The target is the gp53-like domain-containing protein from Yersinia.

Target sequence: MSLFSKRVFTTNDYIRIPDVPGGLIIQIGLIPSLLPYVIGAQAFTWALPIPFPNKLLNASLTTASTATPNSSFANLALNPANVGPVTHLTGFVQNLRTDQSVSVFYIAIGY

Starting nanobody, numbered sequentially along the chain: QVQLQESGGGLVQAGGSLRLSCAASEHLSRFAALGWFRQAPGKEREFVAAILVYNDITYYADSVKGRFTISRDNAKRTQYLQMSSLKPEDTAVYYCAATNVFLVNYPSLGYGYWGQGTQVTVSS

This is the structural model for those sequences.
């Protein structure tokens, strides 16, 4: 039996792992329909569910599309000299087909 | 529940100035972008201006560029639209808006949070 109440997660959500002061924060979600049915690329900015008050440690993006796996891409614009709080993810998304829309799943870890 | 509330609308003579305010019930950093839209009688709602929360880069419709300025005050949870050199064509209900996602090539898309609107009337 869990020592904690079972939780229902929403599409864009987070958890805190209390092993460090302020907690290690893991945030997850889906950025919907960034490039619907158009070949192209563009930058995007996404507001995280909560801020990372000290540092974004890492993040991973996965495109969600209805076509083959190599038909869309997403990259994170992460500054390796990263200091201070982070409230938004900035990135780049590319769609290579006109018969799909592209959304972006993310996982972001920081404190 | 996110709430947005506009204020500052009214009647102004052509060539005049007016500043609209929009107070948010939550900290502005929860949004990716803040925006203003307007709707004249019998017309569709149109984009006016947007500001990115993370870096304050701004975007404007061609019809207002050089005359309107969008800004924000994070501490007051408020965004502003400073309107100058007003024309009768600027007469509309103005809506403040906010979005969790901003698309650089489509600055008018994705807004999911809206105020109730404030009337701006520019007389000749």
């Amino acid at each position: 039996m869990s020592l904690f109440s079972k939780r229902v997660f929403t599409t864009n959500d987070y958890i805190r792992i209390p092993d460090v002061p302020g907690g290690l924060i893991i945030q997850i979600g889906l950025i919907p329909s960034l490039l619907p049915y158009v070949i192209g690329a563009q930058a995007f900015t996404w507001a995280l569910p909560i801020p990372f008050p000290n540092k974004l440690l890492n993040a991973s993006l996965t495109t969600a599309s209805t076509a083959t796996p190599n038909s869309s891409f997403a990259n994170l614009a992460l500054n390796p000299a990263n200091v201070g709080p982070v409230t938004h993810l900035t990135g780049f998304v590319q769609n290579l087909r006109t018969d799909q829309s592209v959304s972006v799943f993310y996982i972001a870890i920081g404190y | 529940q996110v709430q947005l509330q506009e204020s500052g609308g009214g009647l102004v003579q052509a060539g005049g100035s007016l500043r609209l305010s929009c107070a948010a019930s939550e900290h502005l950093s929860r949004f990716a972008a803040l925006g203003w839209f307007r709707q004249a009688p019998g017309k569709e709602r149109e984009f006016v201006a947007a500001i990115l929360v993370y870096n304050d880069i701004t975007y404007y419709a061609d019809s207002v560029k050089g005359r309107f300025t969008i800004s924000r005050d994070n501490a007051k949870r408020t965004q502003y639209l400073q309107m100058s050199s007003l024309k009768p064509e600027d007469t509309a209900v103005y809506y403040c808006a906010a979005t969790n996602v901003f698309l650089v090539n489509y600055p008018s898309l994705g807004y999911g949070y809206w105020g109730q609107g404030t009337q701006v009337t520019v007389s000749s």

All structures and binding outcomes here were predicted by computation, and none was measured in an assay.

## Round 1: positions 101 and 103

V101T+L103T changed two hydrophobic residues in the binder's CDR3. Val101 had rested against target Ile31 and Trp46, and Leu103 against target Leu34 and Gln42. The variant ranked worse than the starting design, which remained the baseline. It could not be placed reliably on the target. Threonine's hydroxyl probably suited this largely nonpolar surface poorly, though the two mutations were not separated.

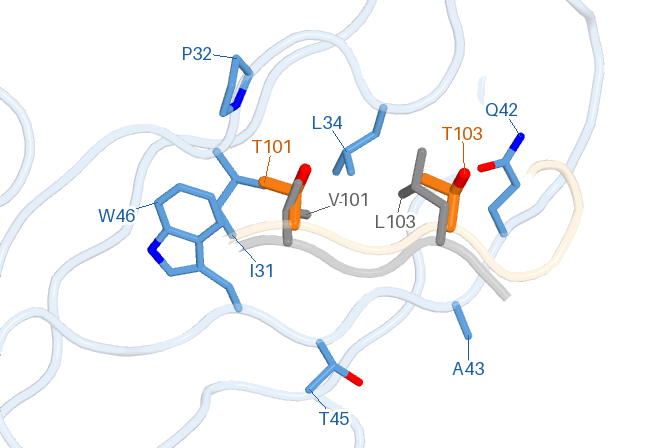
V101T+L103T near target Ile31, Leu34, Gln42 and Trp46, with old side chains in gray, new ones in orange and target residues in blue. Dashes in these pictures mark polar contacts in a single prediction; the text follows the consensus of the predictions, so the two can differ.

## Round 2: position 31

F31L altered a CDR1 phenylalanine whose backbone hydrogen-bonded to target His88. Predicted affinity was about unchanged, and the mutation was not kept. Leucine preserved the bond, which apparently did not require an aromatic side chain.

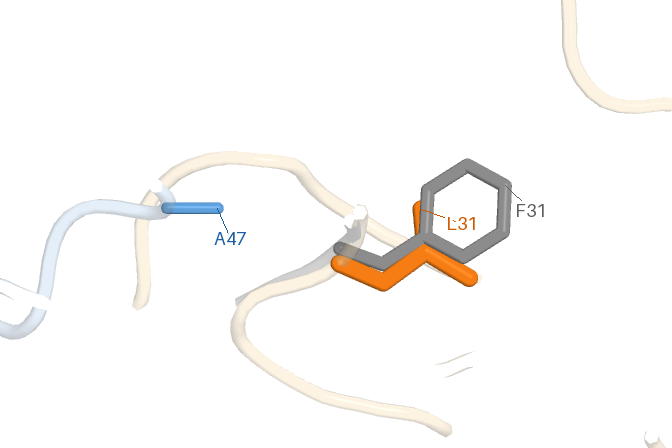
F31L beside target Ala47.

## Round 3: position 52

L52N replaced a CDR2 leucine that had no consistent contact with the target. The modelled interaction became much stronger, and the variant became the baseline. Asn52 hydrogen-bonded to target Thr45, suggesting that the small amide supplied a polar partner that leucine could not. CDR3 also gained packing, with Val101 reaching target Leu34, and Leu103 reaching target Leu35 and Phe44.

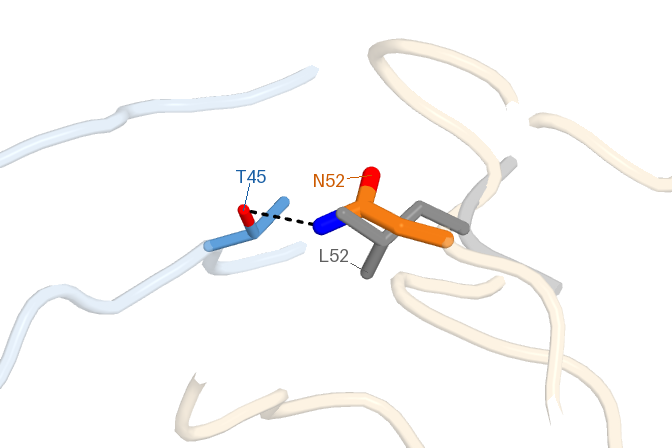
L52N beside target Thr45.

## Round 4: position 54

Y54D shortened a CDR2 side chain that had lain against target His88 and Thr90. The design ranked about level with the baseline and was not adopted. Asp54 still touched His88 but not Thr90, and binder Leu103 lost target Leu35. The tyrosine ring therefore seemed dispensable.

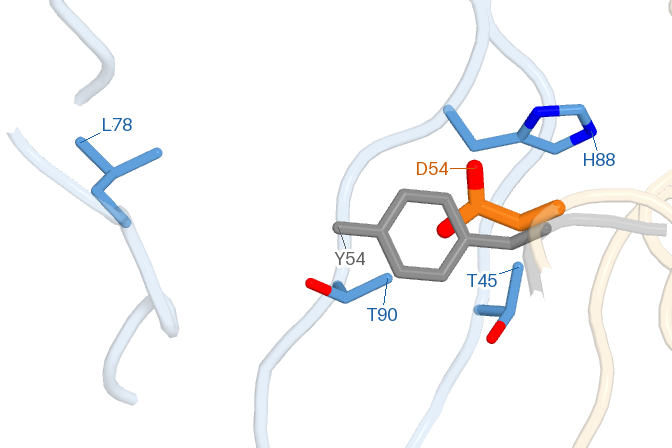
Y54D with target Thr45, Leu78, His88 and Thr90.

## Round 5: positions 29 and 102

In S29Y+F102I, the CDR1 serine had touched target Thr87 and made a backbone hydrogen bond to His88. The CDR3 phenylalanine had paired backbone to backbone with target Thr45. The mutations were predicted to improve binding, and both were carried forward.

Tyr29 packed against Thr87 and extended to target Pro51, a ring that aromatic side chains often stack against. Ile102 kept the backbone pairing and added packing on Thr45, in keeping with the preference of β-branched residues for strands. Binder Val101 also gained contact with target Ile31. Either mutation could have supplied the benefit.

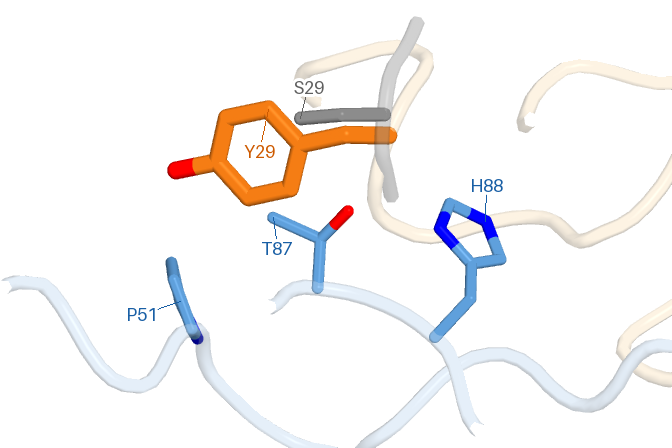
S29Y with target Pro51, Thr87 and His88.

## Round 6: positions 102 and 106

I102P+Y106F changed two CDR3 residues. Ile102 had paired with and packed against target Thr45, while Tyr106 had contacted target Leu35 and Gln42. Predicted affinity decreased sharply, so the baseline stood. No dependable binding arrangement emerged. Proline lacks a backbone NH and probably disrupted the strand pairing, although losing the tyrosine hydroxyl may also have mattered.

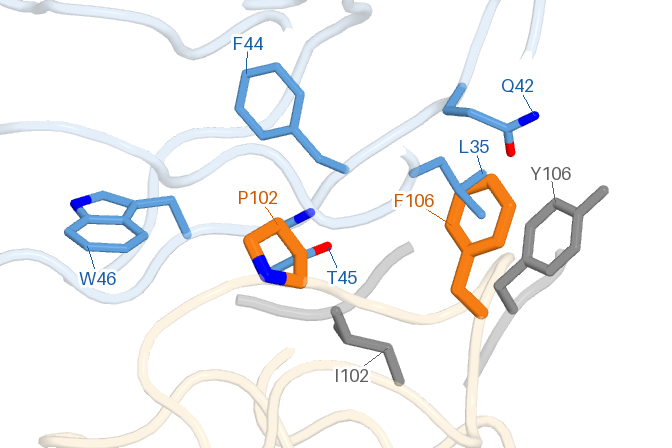
I102P+Y106F laid onto the earlier design's pose, near target Leu35, Gln42, Phe44, Thr45 and Trp46.

## Round 7: positions 29 and 31

Y29D+F31V replaced the CDR1 tyrosine lying on target Pro51 and Thr87, together with the phenylalanine whose backbone bonded to target His88. The variant ranked far worse and was dropped. Asp29 only grazed Thr87 and His88, while Val31 kept the backbone bond. Binder Ile102 stopped packing on target Thr45, and Asn105 gained a backbone bond to target Gln42. Lost packing at Pro51 was a plausible cause, but valine's share was unresolved.

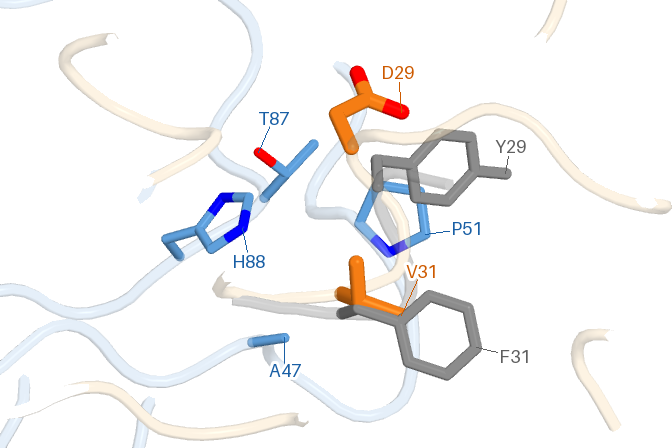
Y29D+F31V with target Ala47, Pro51, Thr87 and His88.

## Round 8: positions 54 and 104

Y54D+V104A combined the CDR2 aspartate with a smaller CDR3 residue. In this baseline, Tyr54 had covered target Thr45, His88 and Thr90, and Val104 had both packed against target Ala43 and paired with its backbone. The predicted effect was positive, making this the new baseline.

Asp54 stayed against His88 and now hydrogen-bonded to Thr90, whose hydroxyl is a natural partner for a carboxylate. Ala104 retained only the backbone pairing. Binder Asn52 gained packing on Thr45, while Leu103 lost target Leu35. Y54D alone had been neutral in round 4, but on a different baseline and without the Thr90 bond, so the gain could not be assigned to V104A.

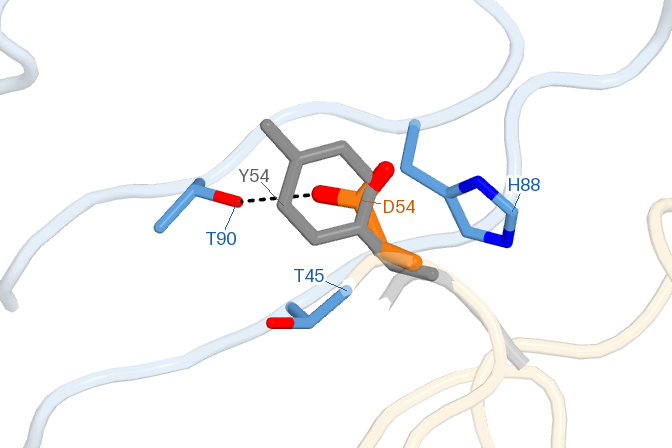
Y54D with target Thr45, His88 and Thr90.

## Round 9: position 29

Y29F removed the hydroxyl from the CDR1 tyrosine, which had packed on target Pro51 and Thr87 and bonded to His88 through its backbone. The mutation was predicted to impair binding and was not retained. Phe29 kept only the backbone bond, suggesting that the hydroxyl helped seat the ring. CDR3 contacts shifted too: Val101 lost target Pro32, Leu109 lost target Leu34, and Tyr106 exchanged target Leu35 for Pro36.

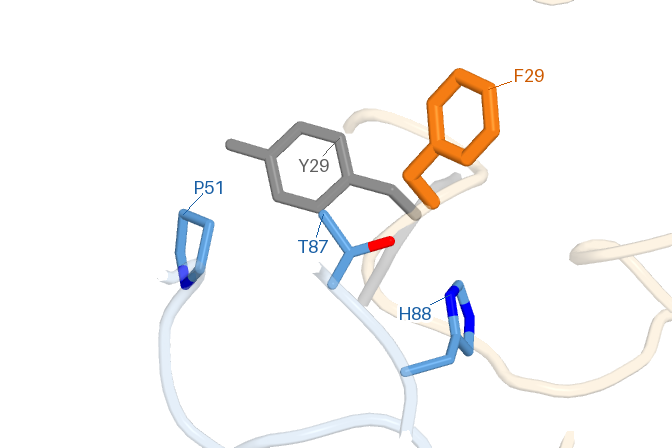
Y29F with target Pro51, Thr87 and His88.

## Round 10: positions 32 and 54

A32P+D54H altered a CDR1 alanine nestled against target Thr45 and Trp46, and the CDR2 aspartate that touched target His88 and bonded to Thr90. The modelled interaction weakened greatly, leaving the baseline in place. The complex had no trustworthy geometry. Proline may have distorted CDR1, or histidine may have fitted poorly beside His88, although the larger tyrosine had been accommodated there.

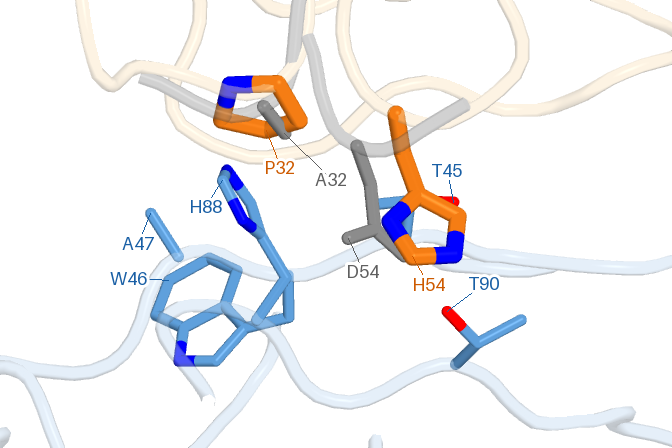
A32P+D54H near target Thr45, Trp46, His88 and Thr90.

## Round 11: positions 101 and 106

V101F+Y106R changed the CDR3 valine that sat among target Ile31, Pro32, Leu34 and Trp46, and the tyrosine lying on target Leu35 and Gln42. The pair ranked worse and was set aside. Phe101 kept valine's partners and added target Phe44, but Arg106 only brushed Leu35, Val38 and Gln42. Binder Asp54 lost its bond to target Thr90, and Leu109 lost target Leu34. Poor packing by arginine, crowding by phenylalanine, or both could have outweighed the added contact.

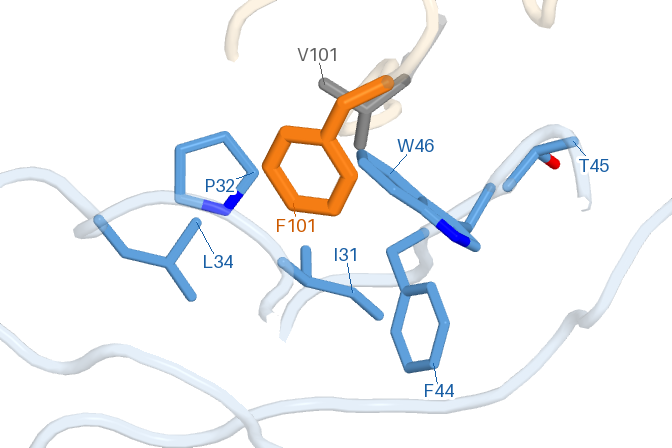
V101F with target Ile31, Pro32, Leu34, Phe44, Thr45 and Trp46.

## Round 12: position 29

Y29M put a flexible side chain in place of the CDR1 ring on target Pro51 and Thr87. Predicted affinity decreased steeply, and tyrosine stayed. Met29 held only the backbone bond to target His88. As in round 9, binder Val101, Tyr106 and Leu109 lost target Pro32, Leu35 and Leu34, respectively, though Asn105 gained packing on target Gln42. Hydrophobicity alone was apparently insufficient here, and Tyr29 may have helped steady the whole interface.

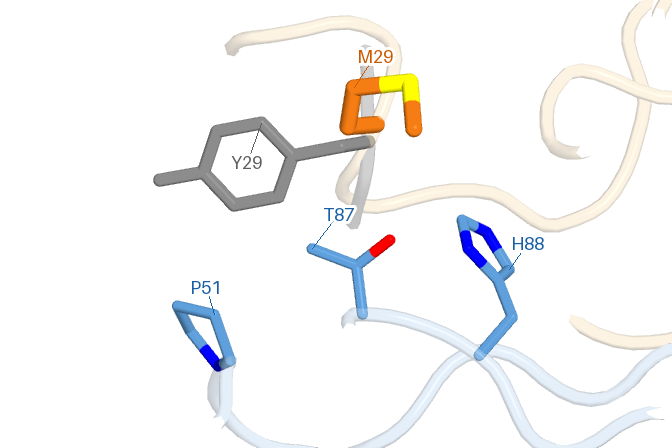
Y29M with target Pro51, Thr87 and His88.

## Round 13: positions 31 and 106

F31R+Y106L replaced the CDR1 phenylalanine, backbone-bonded to target His88, and the CDR3 tyrosine against target Leu35 and Gln42. The predicted effect was strongly negative, and neither mutation was kept. The binder's placement became uncertain, so contacts could not explain the result. A charge at 31 or the loss of the ring at 106 could have been responsible.

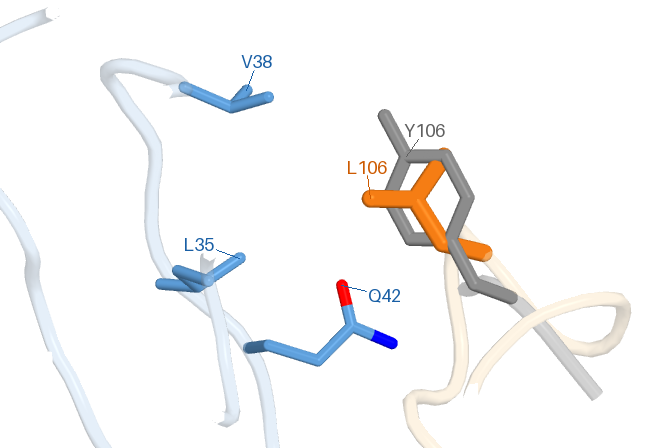
Y106L near target Leu35, Val38 and Gln42.

## Round 14: positions 102 and 105

I102Y+N105W enlarged two CDR3 residues. Ile102 had packed and paired with target Thr45, whereas Asn105 had only skimmed target Gln42. The variant ranked far below the baseline and was discarded. It yielded no reliable model of the complex. Added bulk may have obstructed strand pairing, though phenylalanine had previously fitted at 102, so an aromatic ring there was not a sufficient explanation.

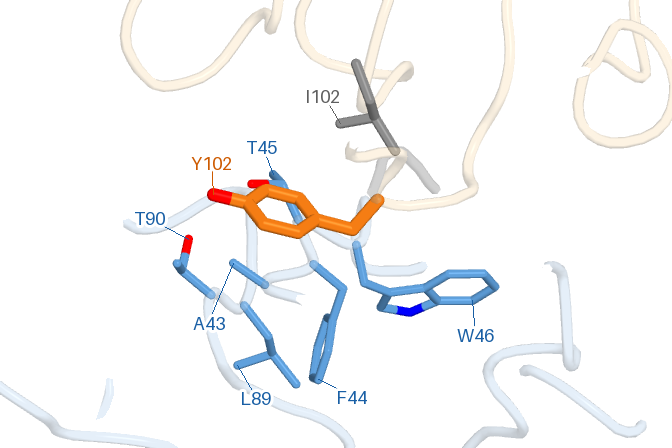
I102Y laid onto the earlier design's pose, near target Ala43, Phe44, Thr45 and Trp46.

## Round 15: positions 106 and 109

Y106K+L109M changed the CDR3 tyrosine on target Leu35 and Gln42 and the nearby leucine on target Leu34 and Leu35. The modelled interaction got weaker, so the baseline was retained. Lys106 made only glancing contact with Gln42, and Met109 had no lasting partner. Binder Val101 lost target Pro32 and Leu34, while Asn105 gained packing and a backbone bond with Gln42. Together, the flexible replacements probably covered this hydrophobic loop less well.

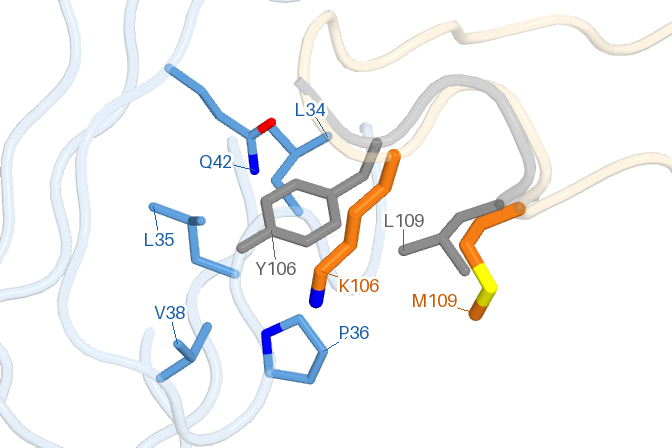
Y106K+L109M with target Leu34, Leu35, Pro36, Val38 and Gln42.

## Round 16: position 31

F31T placed a small polar residue at the CDR1 position whose backbone bonded to target His88. It was predicted to impair binding and was not adopted. Thr31 kept that bond, but binder Asp54 lost its bond to target Thr90. Since leucine had been tolerated on an earlier baseline, a sizeable hydrophobic side chain may have supported the loop indirectly.

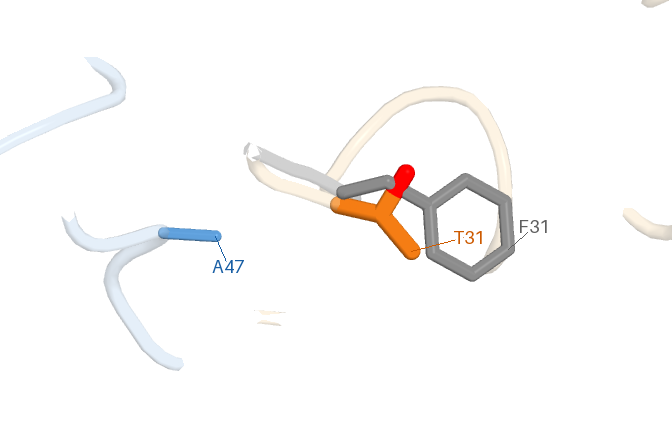
F31T beside target Ala47.

## The final design

The best design came from round 8 and carried S29Y+L52N+Y54D+F102I+V104A. It ranked far better than the start, and its interface was predicted with confidence.

Final sequence: QVQLQESGGGLVQAGGSLRLSCAASEHLYRFAALGWFRQAPGKEREFVAAINVDNDITYYADSVKGRFTISRDNAKRTQYLQMSSLKPEDTAVYYCAATNVILANYPSLGYGYWGQGTQVTVSS

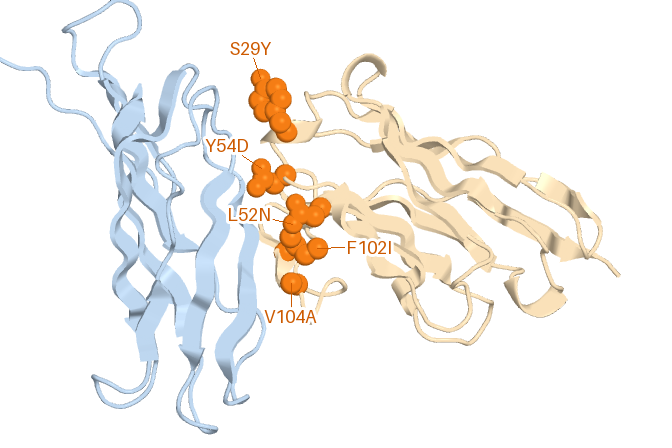
The whole final complex, with the target in pale blue, the binder in pale orange and side chains that differ from the start as orange spheres.

## What the predictions favor

The predictions favor a CDR3 that pairs with the target's strand, with binder Asn100, Ile102 and Ala104 bonding backbone to backbone with target Ala47, Thr45 and Ala43. Alongside it, binder Val101, Leu103, Tyr106 and Leu109 provide hydrophobic cover for target Ile31, Pro32, Leu34, Leu35, Phe44 and Trp46.

In CDR2, the clearest preference is for asparagine at 52, bonded to target Thr45. Val53 packs on target His88, and either aspartate or tyrosine fits at 54, beside target Thr90. In CDR1, the models favor tyrosine at 29 against target Pro51 and Thr87, phenylalanine or leucine at 31, and the existing alanine at 32 against target Thr45 and Trp46.

Single mutations argue against phenylalanine or methionine at 29 and threonine at 31. Paired mutations give less specific warnings against proline at 32 or 102, threonine at 101 and 103, added bulk at 101, 102 and 105, charge at 29 or 31, and replacing Tyr106 or Leu109.